# Mutations in a minibinder against a Corynebacterium Asp23/Gls24 family protein

The target was an Asp23/Gls24 family envelope stress response protein from Corynebacterium, possibly a single domain of it.

Target sequence: MTTPSPSSQPEQRFQLFLDAAQRIKEAVTSLEGVAGLSAGSFGEISLLFAGARVGGIRKPSPREDTAIEIHVVVDVAAEKVLQELGTEIRRAAMAACPQLKRVDVIFADATLGTHV

Starting binder sequence: QITFKELLEMGKKKLKEIRAEYGIEDINEATIAKLYEFLARVARKNGLPDEDLIYVVIKLVRQ

Computed backbone of the complex, before any changes:
């Protein structure tokens, strides 16, 4: 019987599903200074879903869907101030998914860019 | 406040200083440890407590 009344209204528990994870990744990788996200040497930095994964984002606490880490590949050529880039990444992630309460930015790799 | 390029340049300069002080032409583990400690201090002063960042910088300095 436990009716969904406590959870069926404005205080419903947010779950970080695939569509939100993809929106976050797209928003962050669209920023100047971000060359991409790093899934780690073995793909261990990932959000896992049935039949899919989103590399470069993880939940440091598996039961908490409002806190994530984003592991970033820095585009060195963009010459972004790292502290400002971190703020931009956090804001872009939170704009893509307003339910996020914490976004930790990890500068996990860097690229000098692809020469054309 | 610091860019990745600035951090990289500081690392390259520090490596030259370490090699000159020790008279070492090759990079060894002791040289890398001293470089890491230097970069960790720079990162901490700039509010960048990211161990992965320092290793990436060292990887590029060695190139």
């Amino acid at each position: 019987m436990t009716t969904p009344s406590p959870s069926s209204q404005p205080e419903q528990r947010f779950q970080l599903f695939l569509d939100a994870a993809q929106r976050i990744k797209e928003a962050v990788t669209s920023l100047e200074g971000v060359a991409g996200l790093s899934a780690g040497s073995f793909g261990e930095i990932s959000l896992l879903f049935a039949g899919a994964r989103v590399g470069g984002i993880r939940k440091p606490s598996p039961r908490e869907d409002t806190a994530i880490e984003i592991h970033v590949v820095v585009d060195v050529a963009a010459e972004k101030v790292l502290q400002e880039l971190g703020t931009e990444i956090r804001r872009a992630a939170m704009a893509a998914c307003p339910q996020l309460k914490r976004v930790d930015v990890i500068f996990a790799d860097a690229t000098l860019g692809t020469h054309v | 406040q610091i860019t990745f390029k600035e951090l990289l340049e500081m690392g390259k300069k520090k490596l030259k200083e370490i090699r000159a002080e020790y008279g070492i032409e090759d990079i060894n583990e002791a040289t890398i440890a001293k470089l890491y400690e230097f970069l960790a201090r720079v990162a901490r002063k700039n509010g960048l407590p990211d161990e992965d960042l320092i290793y990436v910088v060292i990887k590029l300095v060695r190139q």

All structures and outcomes here were predicted rather than measured, and real binding may differ.

## Helices 1 and 3 and the binder's loops

L48->I/V56->K was predicted to impair binding severely. In the starting design, the first parent, binder loop residue L48 lay against target L82 and Q83, and V56 in helix 3 against target D109 and A110. The mutant could not be placed reliably on the target, and the effects of the β-branched isoleucine and the added charge could not be separated.

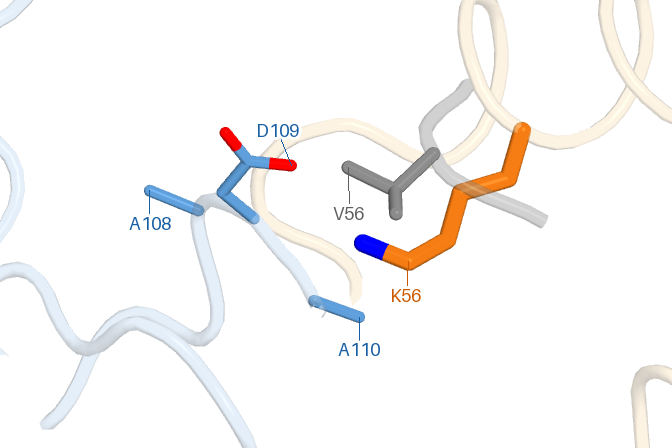
V56->K overlaid on the parent's pose, with the old side chain in gray, the new one in orange and target A108, D109 and A110 in blue. These views use one predicted model apiece and draw its polar contacts as dashes; some don't hold up in repeat predictions, and the text doesn't count them.

K5->R/P49->Q made predicted binding much stronger, and this mutant became the parent. In binder helix 1, R5 kept the lysine's packing against target V76 and E79 and its salt bridge to E79, while binder T3 lost contact with E79. Neither proline nor glutamine at loop position 49 engaged the target consistently. Arginine may pair better with the carboxylate, and removing proline may free the loop, but the contacts did not reveal which mutation mattered.

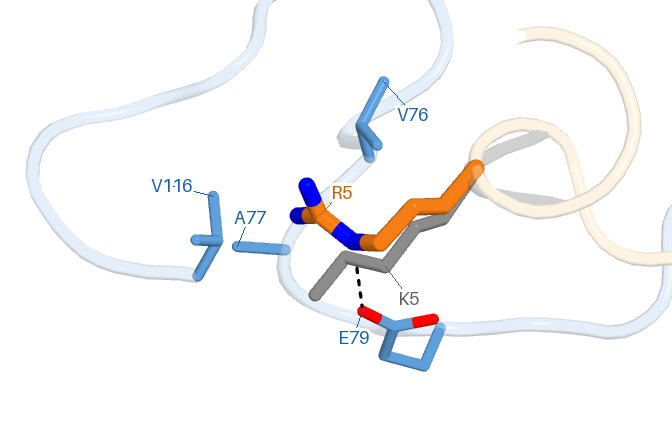
K5->R with target V76, A77, E79 and V116.

With D50->K/L53->H, predicted binding was much weaker. The parent's loop residue D50 had rested on target I106 and hydrogen-bonded to the F107 backbone, whereas K50 formed a salt bridge with target D104. In helix 3, L53 had packed against target L82 and F107, but H53 only grazed F107. Binder I2 also lost its backbone hydrogen bond to target Q83. The new ion pair apparently could not make up for the lost packing and hydrogen bonds.

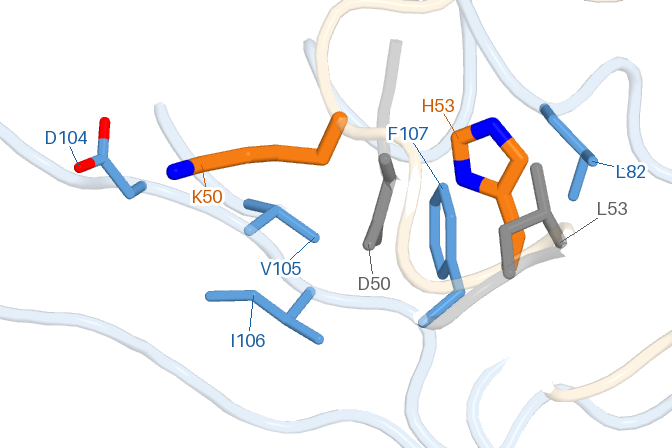
D50->K/L53->H with target L82, D104, V105, I106 and F107.

F4->L/L8->E, both in helix 1, greatly weakened predicted binding. Binder F4 had sat among target V76, L82 and A110, and L8 had just reached target L112. No dependable binding mode emerged for the mutant. A smaller side chain may underfill this nonpolar patch, and a nearby carboxylate may suit it poorly.

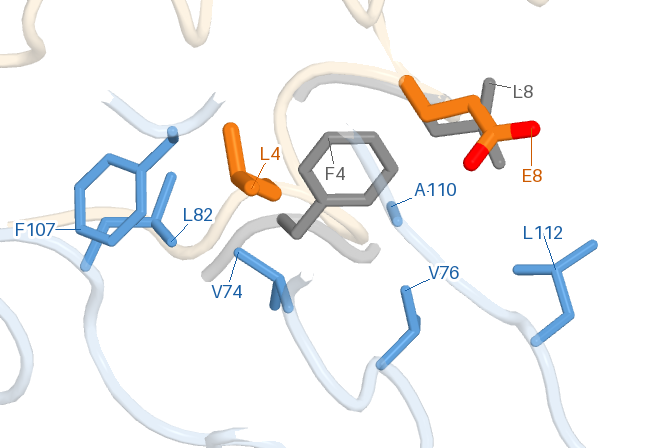
F4->L/L8->E overlaid on the parent's pose, with target V74, V76, L82, F107, A110 and L112.

V56->K alone was predicted to improve binding and was carried forward. Where the binder's valine had simply touched target D109, lysine formed a salt bridge with it and packed against A110, while binder K59 gave up its own bridge to D109. Binder L48, D52 and L53 gained contacts with target F107, A108 and D109, respectively, and binder F4 and L53 lost theirs with target L82. Position 56 thus seemed well placed to meet the acidic side chain. This cast suspicion on L48->I in the first mutant, although the parents differed.

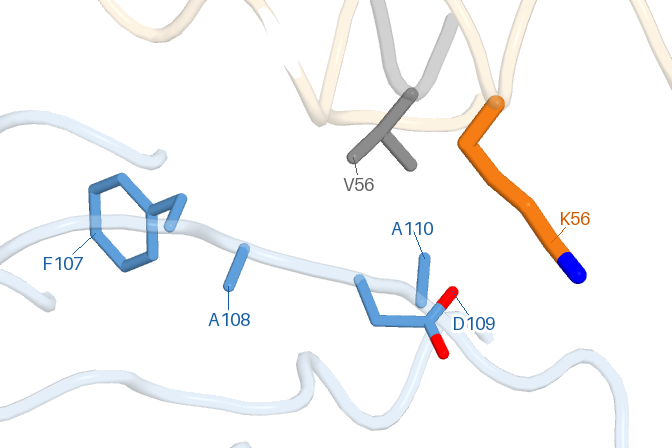
V56->K with target F107, A108, D109 and A110.

E25->H left predicted binding far weaker. Binder E25 lay in a loop with no consistent target contact, yet the mutant had no reliable position on the target. The contacts did not explain this result.

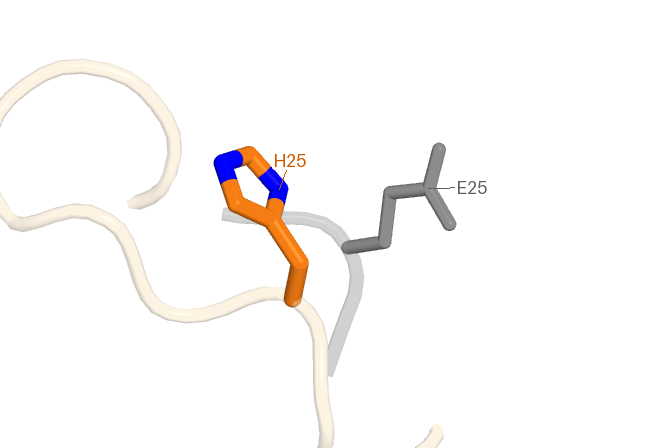
E25->H overlaid on the parent's pose, with no target residue near enough to draw.

## Helix 3 and its preceding loop along the target strand

D52->E/Y55->R, both in helix 3, was predicted to impair binding greatly. Binder E52 touched target A108 just as D52 had, and neither residue at position 55 made a steady target contact. The only loss was the packing of binder L53 against target D109, which seemed too little to explain so large an effect.

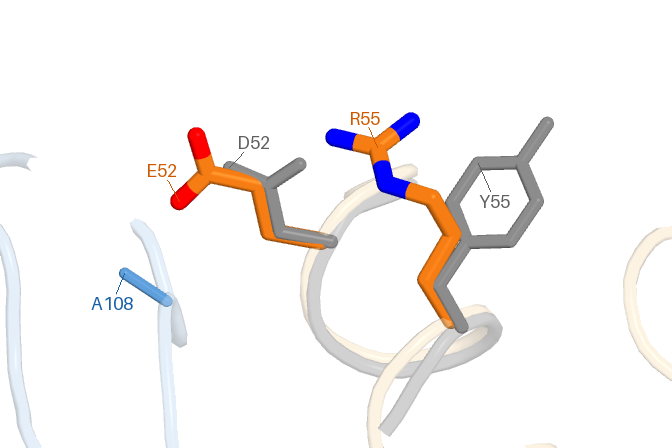
D52->E/Y55->R with target A108.

For Q1->T/D50->E, predicted binding was weaker than the parent's. At the binder's N terminus, threonine kept the contact with target V81 but no longer reached Q83. Binder E50 still lay against target F107 but lacked the aspartate's hydrogen bond to its backbone. Either loss could have contributed, and new packing between binder K56 and target D109 apparently did not compensate.

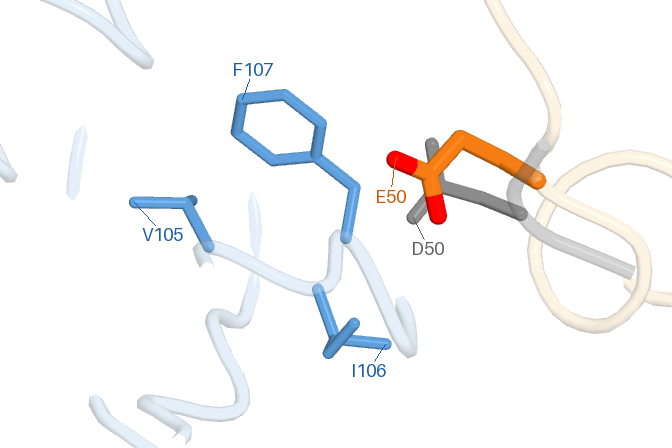
D50->E with target V105, I106 and F107.

D50->A/D52->E strengthened predicted binding, giving the next parent. Binder A50 gave up the hydrogen bond to target F107 and scarcely met that residue, while E52 stayed against target A108. Binder Q49 now packed against target I106 and formed a backbone-to-backbone hydrogen bond with F107. Target Q83 gained a contact with binder L48 and lost its hydrogen bond with the backbone of binder N46. A small residue at position 50 may have let the loop's main chain settle along the target strand, although neither mutation was tested alone. The tolerance of E52 here also suggested that Y55->R had caused the earlier decline.

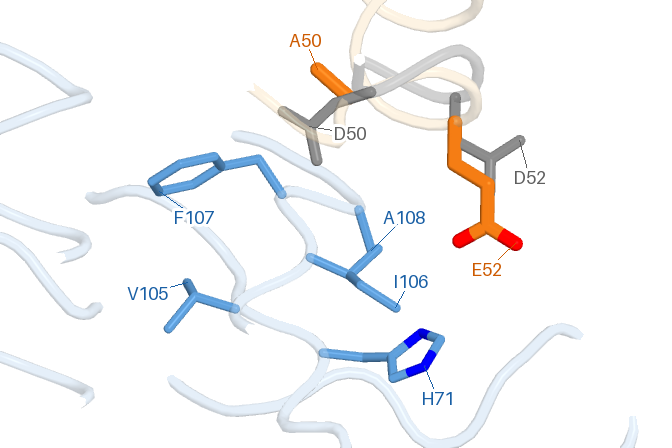
D50->A/D52->E with target H71, V105, I106, F107 and A108.

L53->F/K56->Y sharply reduced predicted binding. In the parent, binder L53 shared a main-chain hydrogen bond with target F107 and packed against F107, D109 and A110, while K56 formed the salt bridge to target D109. The mutant's placement was uncertain. Tyrosine cannot supply the positive charge, and two aromatic rings may have crowded this face of helix 3.

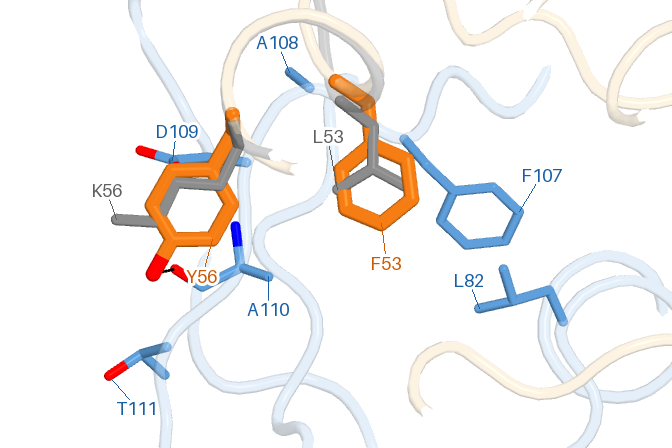
L53->F/K56->Y with target L82, F107, A108, D109, A110 and T111.

L53->F by itself also made predicted binding much weaker. The ring reached target V74 and L82 and still touched F107 and D109, but the main-chain hydrogen bond to F107 and the contact with A110 disappeared. Binder Q1 and T3 also lost contact with target Q83 and K80, respectively. The larger side chain probably held the binder's backbone away from the strand, at a cost that new hydrophobic contacts did not repay.

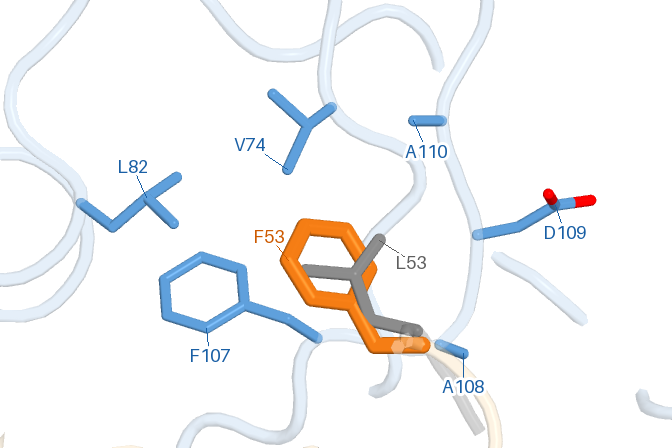
L53->F with target V74, L82, F107, A108, D109 and A110.

E52->M left predicted binding essentially unchanged, and the parent was retained. Methionine lay against target A108 as glutamate had, suggesting that this contact did not need a negative charge on the binder.

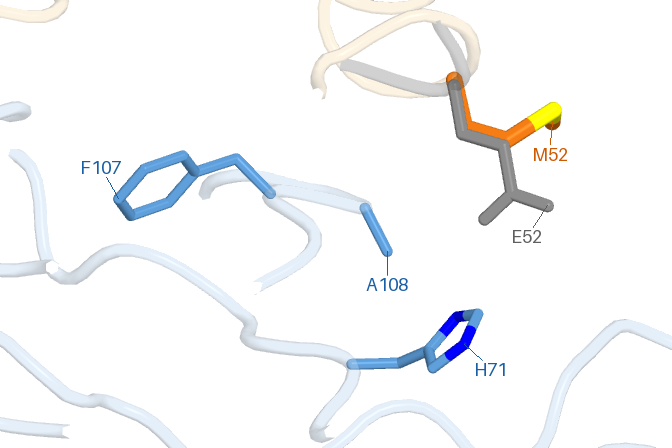
E52->M with target H71, F107 and A108.

## The N-terminal segment and the loop before helix 3

Q1->L/T3->K was predicted to weaken binding substantially. In the binder's N-terminal loop, Q1 had rested on target V81 and Q83, and T3 on target K80 and V81. The mutant gave no well-defined complex. A lysine beside target K80 may have been repelled, and leucine may have suited the polar Q83 less well than glutamine did.

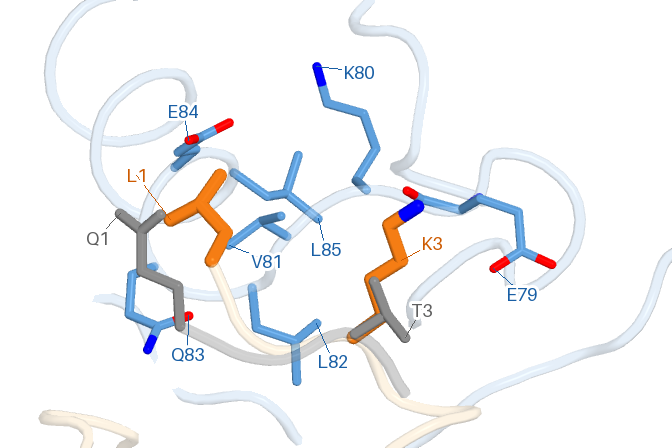
Q1->L/T3->K overlaid on the parent's pose, with target E79, K80, V81, L82, Q83, E84 and L85.

With Q49->H/E52->P, predicted binding was about the same, and neither mutation was kept. Binder H49 preserved both the packing against target I106 and the main-chain hydrogen bond with F107. Binder P52 touched target I106 as well as A108. Proline was probably tolerated because position 52 lies at the start of helix 3, where its lack of an amide hydrogen costs little.

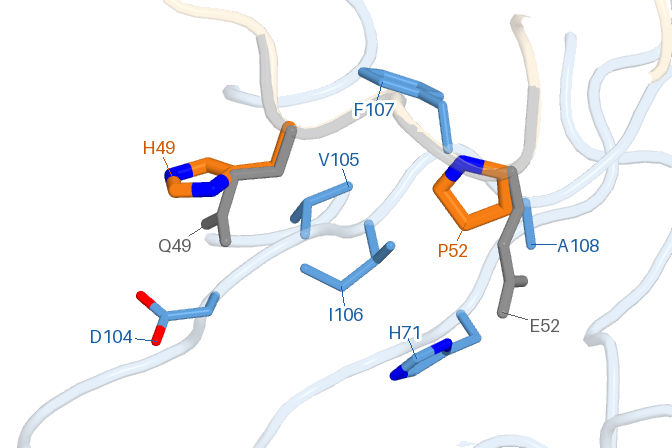
Q49->H/E52->P with target H71, D104, V105, I106, F107 and A108.

Q49->S caused a large drop in predicted binding. Serine retained neither the contact with target I106 nor the hydrogen bond with F107, and the binder shifted on the target. Although that bond involved only backbone atoms, it may depend on a side chain large enough to rest on I106, as glutamine and histidine did.

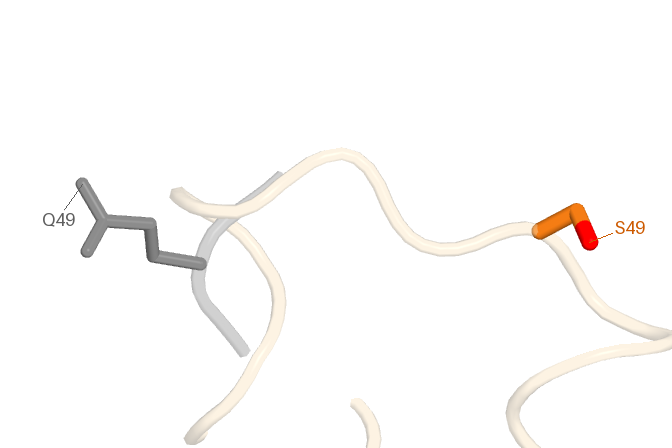
Q49->S with the parent overlaid on the mutant's pose and no target residue near enough to draw.

F4->L/Q49->W made predicted binding far weaker. In the parent, F4 contacted target V76 and A110, and Q49 lay along target I106 and F107, but the mutant could not be positioned with confidence. Both mutants containing F4->L fared badly, consistent with a need for the ring. That mutation was never isolated, however, and tryptophan may also have been too bulky at position 49.

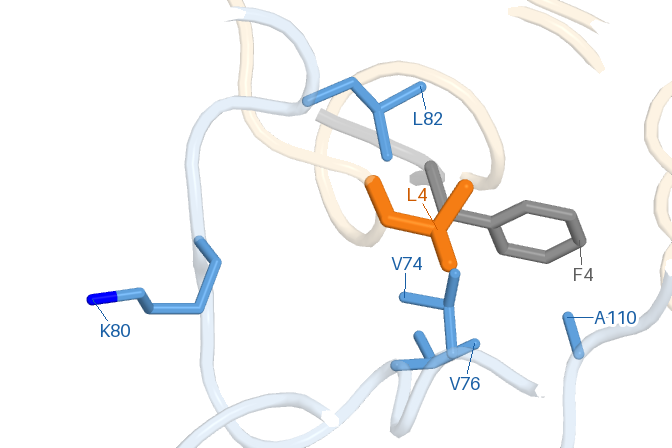
F4->L with target V74, V76, K80, L82 and A110.

F4->W was predicted to impair binding. Tryptophan kept the contacts with target V76 and A110, but binder Q1 no longer packed against target Q83, nor binder R5 against target E79. The larger ring may have fitted the patch only by displacing its neighbors in the binder.

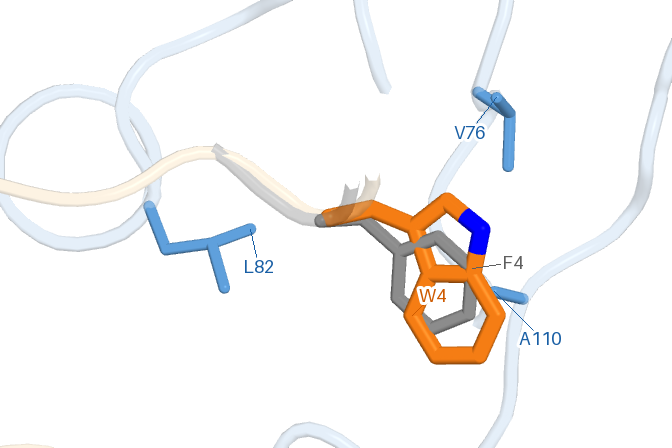
F4->W with target V76, L82 and A110.

## The whole interface

The best design carried K5->R/P49->Q/D50->A/D52->E/V56->K. Its predicted binding was much stronger than that of the starting design, and its interface was modelled with confidence.

Final binder sequence: QITFRELLEMGKKKLKEIRAEYGIEDINEATIAKLYEFLARVARKNGLQAEELIYKVIKLVRQ

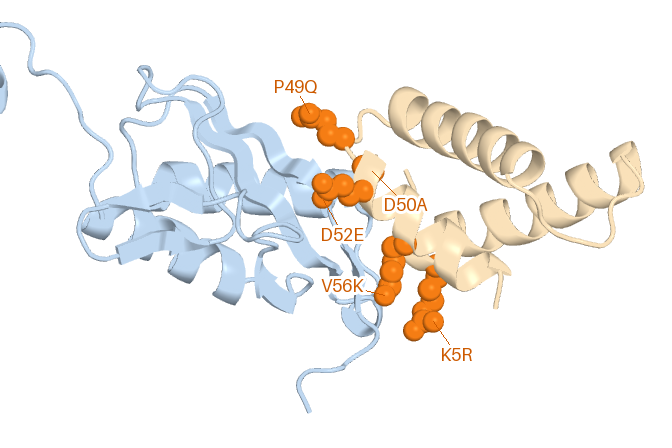
The final complex, with the target in pale blue, the binder in pale orange and the side chains that differ from the start as orange spheres.

The predictions favored a binder held by main-chain hydrogen bonds at two sites, with binder I2 meeting target L82 and Q83, and binder Q49 and L53 meeting target F107. Around these bonds, they favored nonpolar side chains of fitting size: phenylalanine at binder position 4 against target V76 and A110, leucine at 48 against target L82, Q83 and F107, and leucine at 53 against target F107, D109 and A110. Positive side chains at binder positions 5 and 56 paired with target E79 and D109, respectively. Polar binder residues Q1 and T3 covered target K80, V81 and Q83, and binder N46 added a hydrogen bond to Q83. Along the target strand, the favored binder had glutamine or histidine at position 49 and alanine at 50, while position 52 accepted glutamate, methionine or proline.

The predictions disfavored enlarging binder F4 or L53, shortening Q49 to serine and, for no evident reason, replacing E25 with histidine. Evidence from double mutants, which was less certain, also argued against leucine at binder position 4, lysine at 3, isoleucine at 48, histidine at 53 and arginine at 55. Overall, keeping the binder's backbone paired with the target appeared to matter more for predicted binding than adding side-chain bulk.